An arginine, long and positively charged, stood on a strand among valines and isoleucines in the target, a DUF2187 domain-containing protein from Bacillales. An antibody Fv was mutated against this protein, and each trial was compared with the best design up to that point, called the parent sequence. All structures and binding outcomes were computed by a model, and none was measured experimentally.

Target sequence: MTEETEKVSKGKKADVGDTISILSGSEKGKKGRVIVVRDNSVIVELGINPKKDEPIKTVISHKRYKVVK

Starting Fv: VH: EVQLQQSGPELVQPGASVKISCKTSGYTFTYLDIHWVKQSHGKSLEWIGGISTYSGRASYKQSFKDKATLTVDKSSSTAYMELNSLTSEDSAVYYCATLFYYYWGQGTLVTVSA VL: DILLTQSPAILSVSPGERVSFSCRASQSVGNNLHWFQQRINGSPRLLIEYASNSQSGIPSRFSGSGSGTDFTLTINSVESEDIADYYCQQEYSSPPTFGSGTKLEIK

Residues were numbered sequentially along each chain, not by an antibody scheme, and those marked VH or VL belong to the binder. The starting Fv had no reliable placement on the target.

Trial 1 put tyrosine in place of VH Arg57 in CDR-H2 and glutamate in place of VH Tyr102 in CDR-H3, and was predicted to diminish binding. The loops became more negative, and the Fv remained without a defined position.

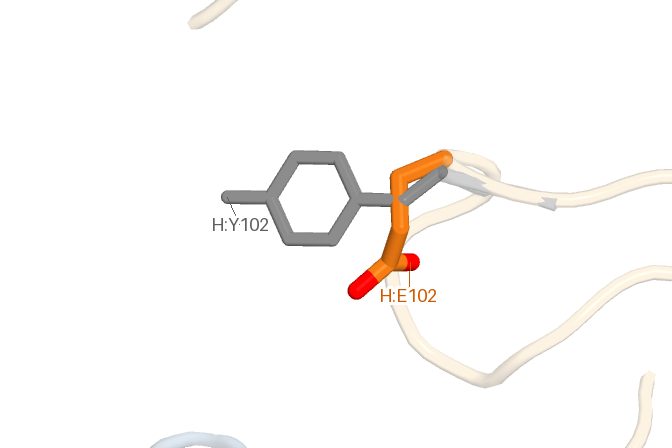
Glutamate in place of VH Tyr102, with the parent overlaid on the new pose and no target residue near enough to draw (close-ups show old side chains in gray, new ones in orange and target residues in blue). The close-ups each come from a single predicted structure, whose polar contacts are dashed; some don't hold up in repeat predictions, and the text doesn't count them.

In trial 2, glutamate in place of VH Tyr31 in CDR-H1, with tyrosine in place of VH Ser55 in CDR-H2, was inferior by the score. One loop lost a ring and the other gained one, but no dependable contacts emerged.

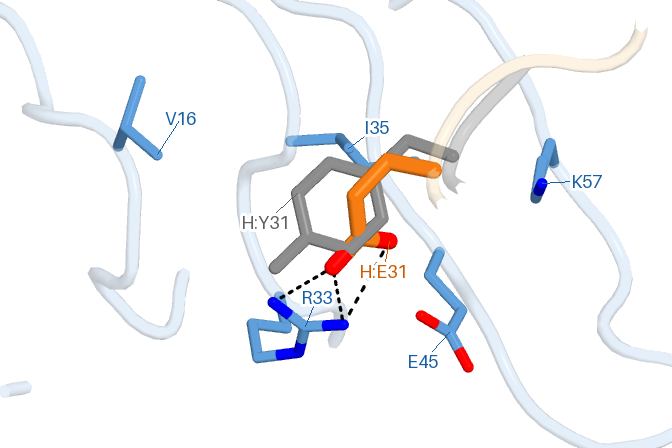
Glutamate in place of VH Tyr31, with target Val16, Arg33, Ile35, Glu45 and Lys57.

With glycine in place of VH Ser52 and tryptophan in place of VH Phe100, the trial 3 design was less likely to bind, by the model. A more flexible CDR-H2 and a larger CDR-H3 ring left the docking uncertain.

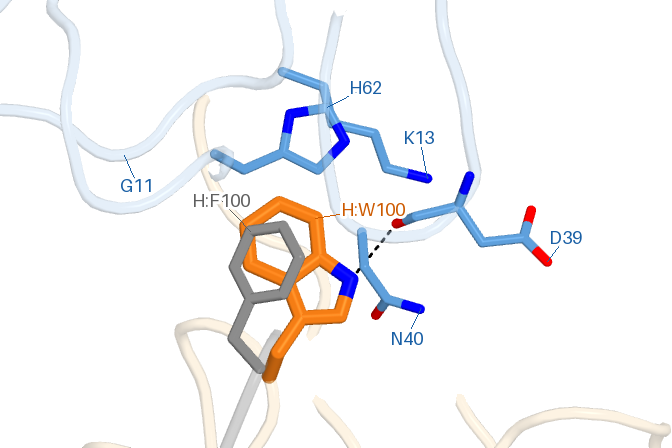
Tryptophan in place of VH Phe100, parent overlaid, with target Lys13, Asp39, Asn40 and His62.

Trial 4 introduced alanine in place of VL Gln55, and the modelled interaction got weaker. Removing this CDR-L2 amide did not settle the Fv on any site.

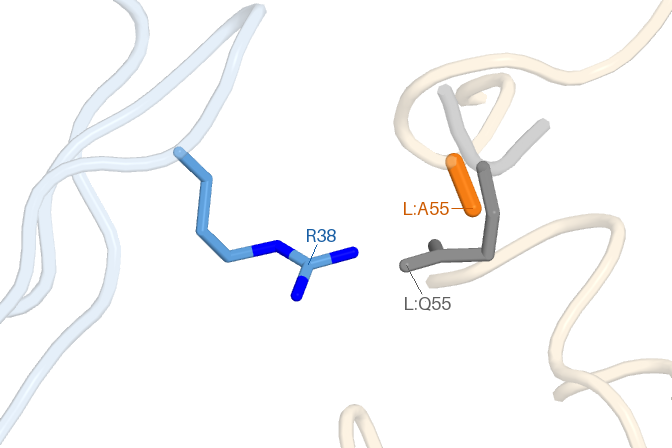
Alanine in place of VL Gln55, with target Arg38.

Asparagine in place of VH Tyr54, in trial 5, was predicted to diminish binding. A small amide replaced a CDR-H2 ring, with no trustworthy interface to explain the result.

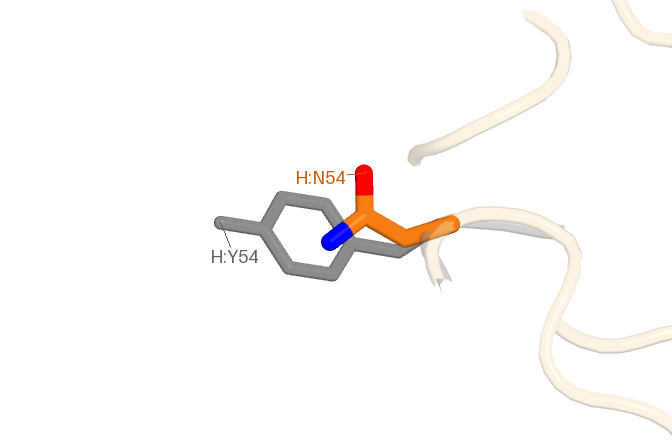
Asparagine in place of VH Tyr54, parent overlaid, with no target residue nearby.

Trial 6 paired glycine in place of VH Ser55 with methionine in place of VL Ser56 and was inferior by the score. CDR-H2 and CDR-L2 each lost a hydroxyl, and the complex stayed ill defined.

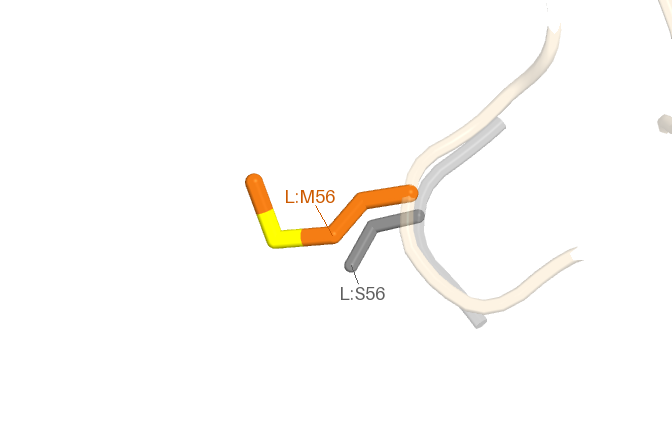
Methionine in place of VL Ser56, parent overlaid, with no target residue in range.

Trial 7 combined isoleucine in place of both VH Thr30 and VH Tyr54 with tyrosine in place of VH Phe100, and the modelled interaction weakened. Extra aliphatic surface and a hydroxyl on the CDR-H3 ring gave no convincing binding mode.

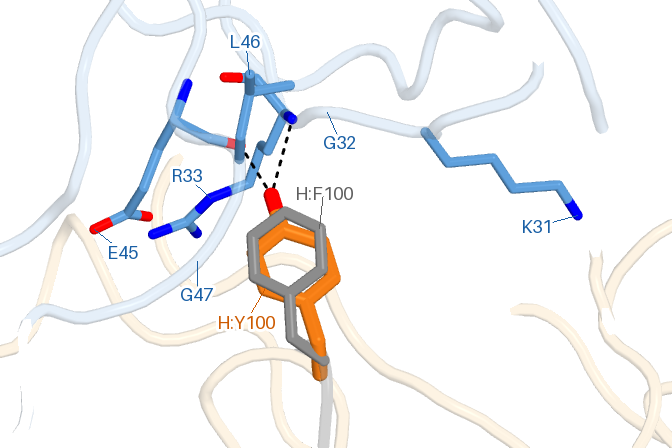
Tyrosine in place of VH Phe100, parent overlaid, with target Lys31, Arg33, Glu45 and Leu46.

In trial 8, glycine in place of VH Asp33 and histidine in place of VH Tyr102 made binding less likely, by the model. CDR-H1 lost a negative charge and CDR-H3 took a smaller polar ring, while the placement remained doubtful.

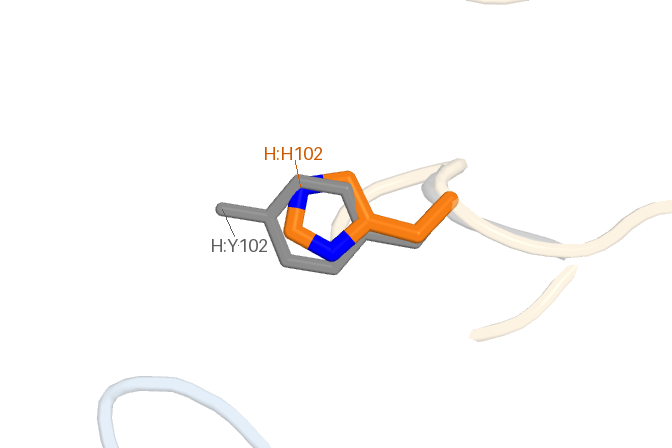
Histidine in place of VH Tyr102, parent overlaid, with no target residue nearby.

Trial 9, with arginine in place of both VH Tyr54 and VL Ser56, was inferior by the score. Added positive charge might have suited this lysine-rich target poorly, but no reliable contacts supported that inference.

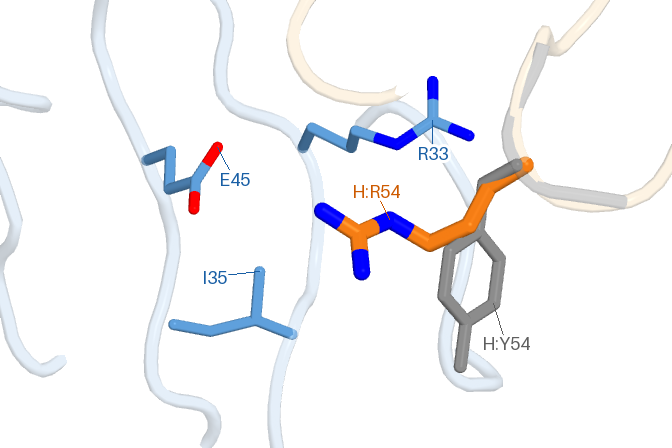
Arginine in place of VH Tyr54, parent overlaid, with target Arg33, Ile35 and Glu45.

Lysine in place of VH Arg57 and leucine in place of VH Tyr103 were predicted to diminish binding in trial 10. The first kept its charge and the second removed a CDR-H3 ring, leaving the orientation unresolved.

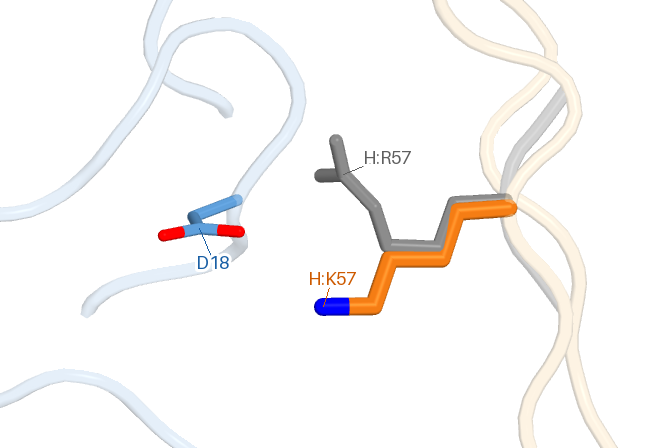
Lysine in place of VH Arg57, parent overlaid, with target Asp18.

Trial 11 used tyrosine in place of VH Arg57 and proline in place of VH Tyr102, and the modelled interaction got weaker. Proline would have constrained the CDR-H3 backbone, but the docking was too uncertain to interpret. The starting Fv remained the parent sequence.

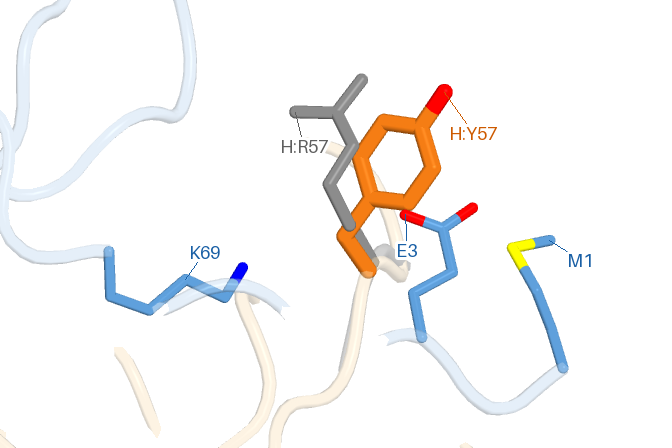
Tyrosine in place of VH Arg57, parent overlaid, with target Met1, Glu3 and Lys69.

Trial 12 put arginine in place of VH Tyr54 and phenylalanine in place of VH Tyr102, and was predicted to boost binding. The Fv now took a defined position on the target's strands. VH Arg54 formed a salt bridge with target Glu54 and lay against target Pro55, while VH Phe102 rested on target Arg38, Ile43 and Val59.

A ring without a hydroxyl plausibly suited these aliphatic side chains and the arginine's hydrocarbon stem. That would fit the losses with glutamate, histidine and proline at this position, although each came with another mutation. VH Arg54 had also appeared in the unsuccessful trial 9, but neither mutation was tested alone, so the credit belonged to the pair. Both entered the parent sequence.

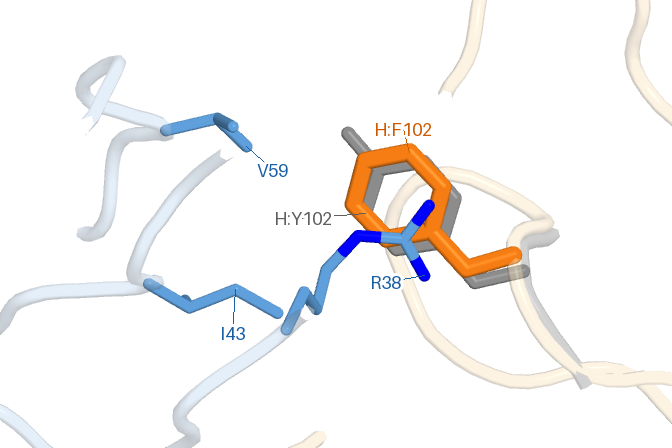
Phenylalanine in place of VH Tyr102, with target Arg38, Ile43 and Val59.

In trial 13, phenylalanine in place of VH Tyr101 and tyrosine in place of VL Ser54 were superior by the score, and both were kept. Neither ring at VH position 101, in CDR-H3, engaged the target consistently. In CDR-L2, VL Tyr54 only grazed target Asn40, where the serine had made no lasting contact. The clearer changes lay elsewhere: the framework residue VL Glu49 gained a salt bridge with target Arg38, and VL Tyr50 settled against target Val59. The pair may therefore have acted indirectly, by adjusting how VL met the target.

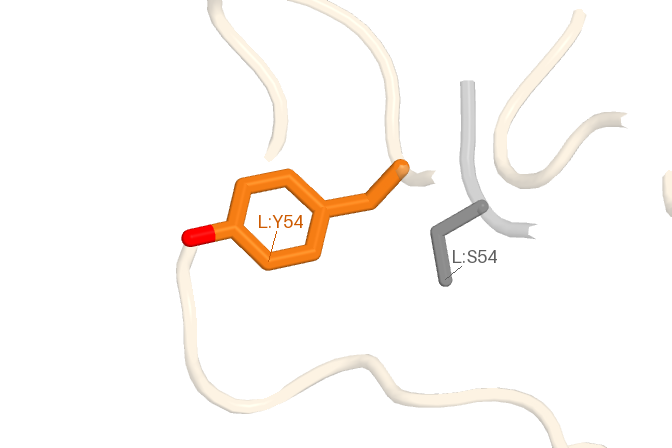
Tyrosine in place of VL Ser54, with no target residue near enough to draw.

Trial 14 again introduced alanine in place of VL Gln55, and the modelled interaction got stronger. The glutamine had hydrogen-bonded to target Arg38, whereas the alanine merely brushed target Asn40, so these contacts did not explain the gain. A smaller side chain may have let CDR-L2 sit better, since neighbouring VL Tyr54 now made a backbone hydrogen bond with target Asn40. The same mutation had lost in trial 4, which suggested that its benefit depended on an interface already being in place. It was carried forward.

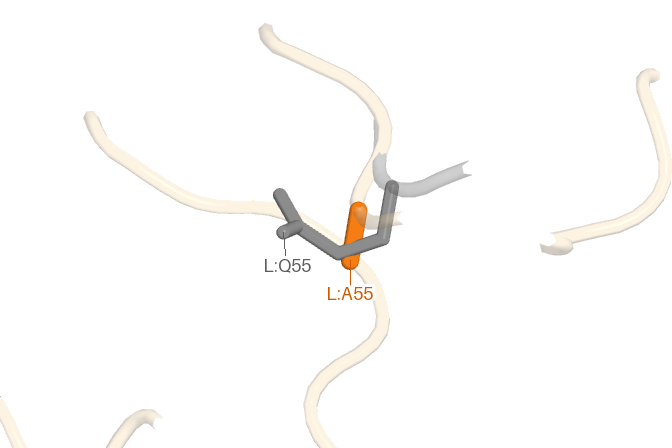
Alanine in place of VL Gln55, parent overlaid, with no target residue in range.

Trial 15 combined valine in place of VH Thr30, asparagine in place of VL Tyr54 and glutamate in place of VL Ser56, and was predicted to diminish binding greatly. VL Ser56 had both touched and hydrogen-bonded to target Asp39. The glutamate stayed against that aspartate without the bond, probably bringing like charges into conflict. VL Asn54 retained the backbone hydrogen bond with target Asn40, while VH Val30 lost the threonine's marginal contact with target Lys57.

Other CDR-H1 contacts shifted too. VH Tyr27 gained packing against target Val16 and Val36, and VH Tyr31 gained a hydrogen bond to target Arg33. However, VH Tyr31 lost its backbone hydrogen bond with target Lys57, and VH Leu32 left target Val36 and Ile43. The damage could not be assigned to one mutation, and none was kept.

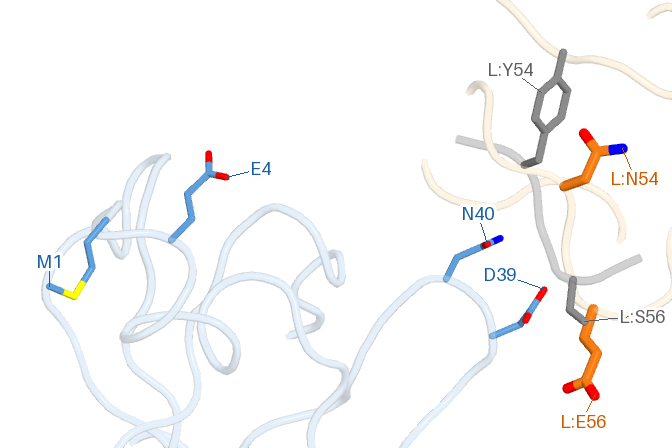
Glutamate in place of VL Ser56 and asparagine in place of VL Tyr54, with target Met1, Glu4, Asp39 and Asn40.

Lysine in place of VH Arg57, alone in trial 16, was inferior by the score. Both side chains were positive and only skimmed target Lys52, so the contacts offered no explanation. The parent sequence was unchanged.

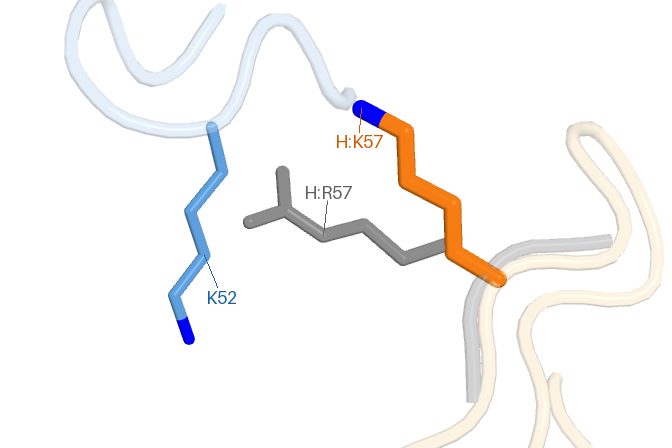
Lysine in place of VH Arg57, with target Lys52.

Trial 17 combined lysine in place of VH Arg57, glycine in place of VH Leu99 and valine in place of VH Tyr103, and the design was more likely to bind, by the model. The faint contact at VH position 57 moved from target Lys52 to the oppositely charged target Glu54. In CDR-H3, VH Leu99 had leaned on target Lys57 and VH Tyr103 had grazed target Val36 and Arg38, but their smaller replacements made no persistent contact. VH Tyr31 gained a hydrogen bond to target Arg33, while VH Leu32 lost contact with target Ile43 and VH Phe102 with target Val59.

Because the lysine alone had been unfavorable, the gain probably required one or both CDR-H3 mutations. Reduced bulk may have eased the fit, although the contacts did not establish this. All three mutations were kept.

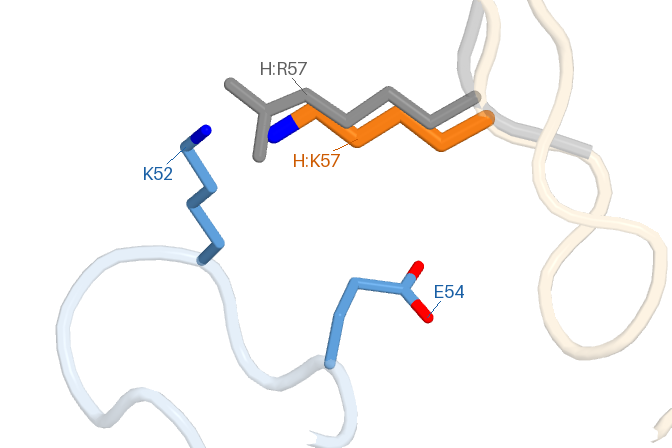
Lysine in place of VH Arg57, with target Lys52 and Glu54.

The trial 17 design was the best overall, far superior to the starting Fv by the score and with a confidently predicted interface. It carried Arg54, Lys57, Gly99, Phe101, Phe102 and Val103 in VH, and Tyr54 and Ala55 in VL.

Final Fv: VH: EVQLQQSGPELVQPGASVKISCKTSGYTFTYLDIHWVKQSHGKSLEWIGGISTRSGKASYKQSFKDKATLTVDKSSSTAYMELNSLTSEDSAVYYCATGFFFVWGQGTLVTVSA VL: DILLTQSPAILSVSPGERVSFSCRASQSVGNNLHWFQQRINGSPRLLIEYASNYASGIPSRFSGSGSGTDFTLTINSVESEDIADYYCQQEYSSPPTFGSGTKLEIK

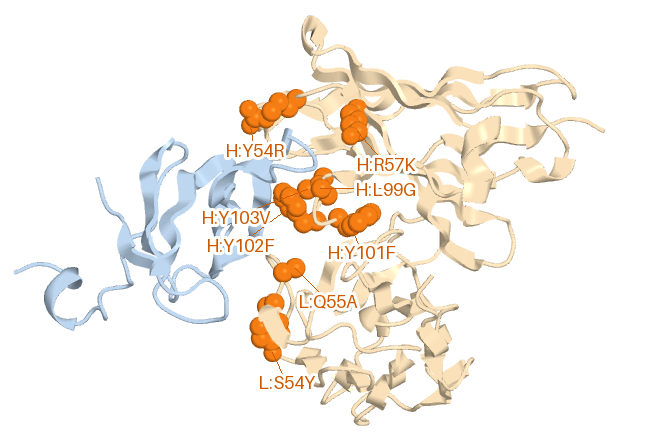
The final complex, with the target in pale blue, the binder in pale orange and side chains that differ from the start as orange spheres.

The predictions favored an aromatic core on the target's strands. VH Phe100 covered target Ile43, Lys57, Thr58 and Val59, and VH Phe102 lay on target Arg38 and Ile43. VL Tyr50 on target Val59 and VH Leu32 on target Val36 extended this nonpolar surface. Acidic side chains met the target's basic ones, with salt bridges from VH Asp33 to target Lys57 and from VL Glu49 to target Arg38. VH Tyr31 combined packing on target Ile35 with a hydrogen bond to target Arg33 and a backbone hydrogen bond with target Lys57.

At the edges, the model favored small hydroxyl side chains beside target acids: VH Ser52 and VH Ser55 at target Glu54, and VL Ser56 at target Asp39. VH Arg54 finally rested on target Pro55 without its earlier salt bridge, and VL Tyr54 held target Asn40 through a backbone hydrogen bond, with alanine preferred at VL position 55 once the interface had formed. On the evidence of combined mutations, the predictions argued against an acid facing target Asp39, polar residues or proline at VH position 102, and replacement of VH Tyr31, VH Asp33 or VH Phe100.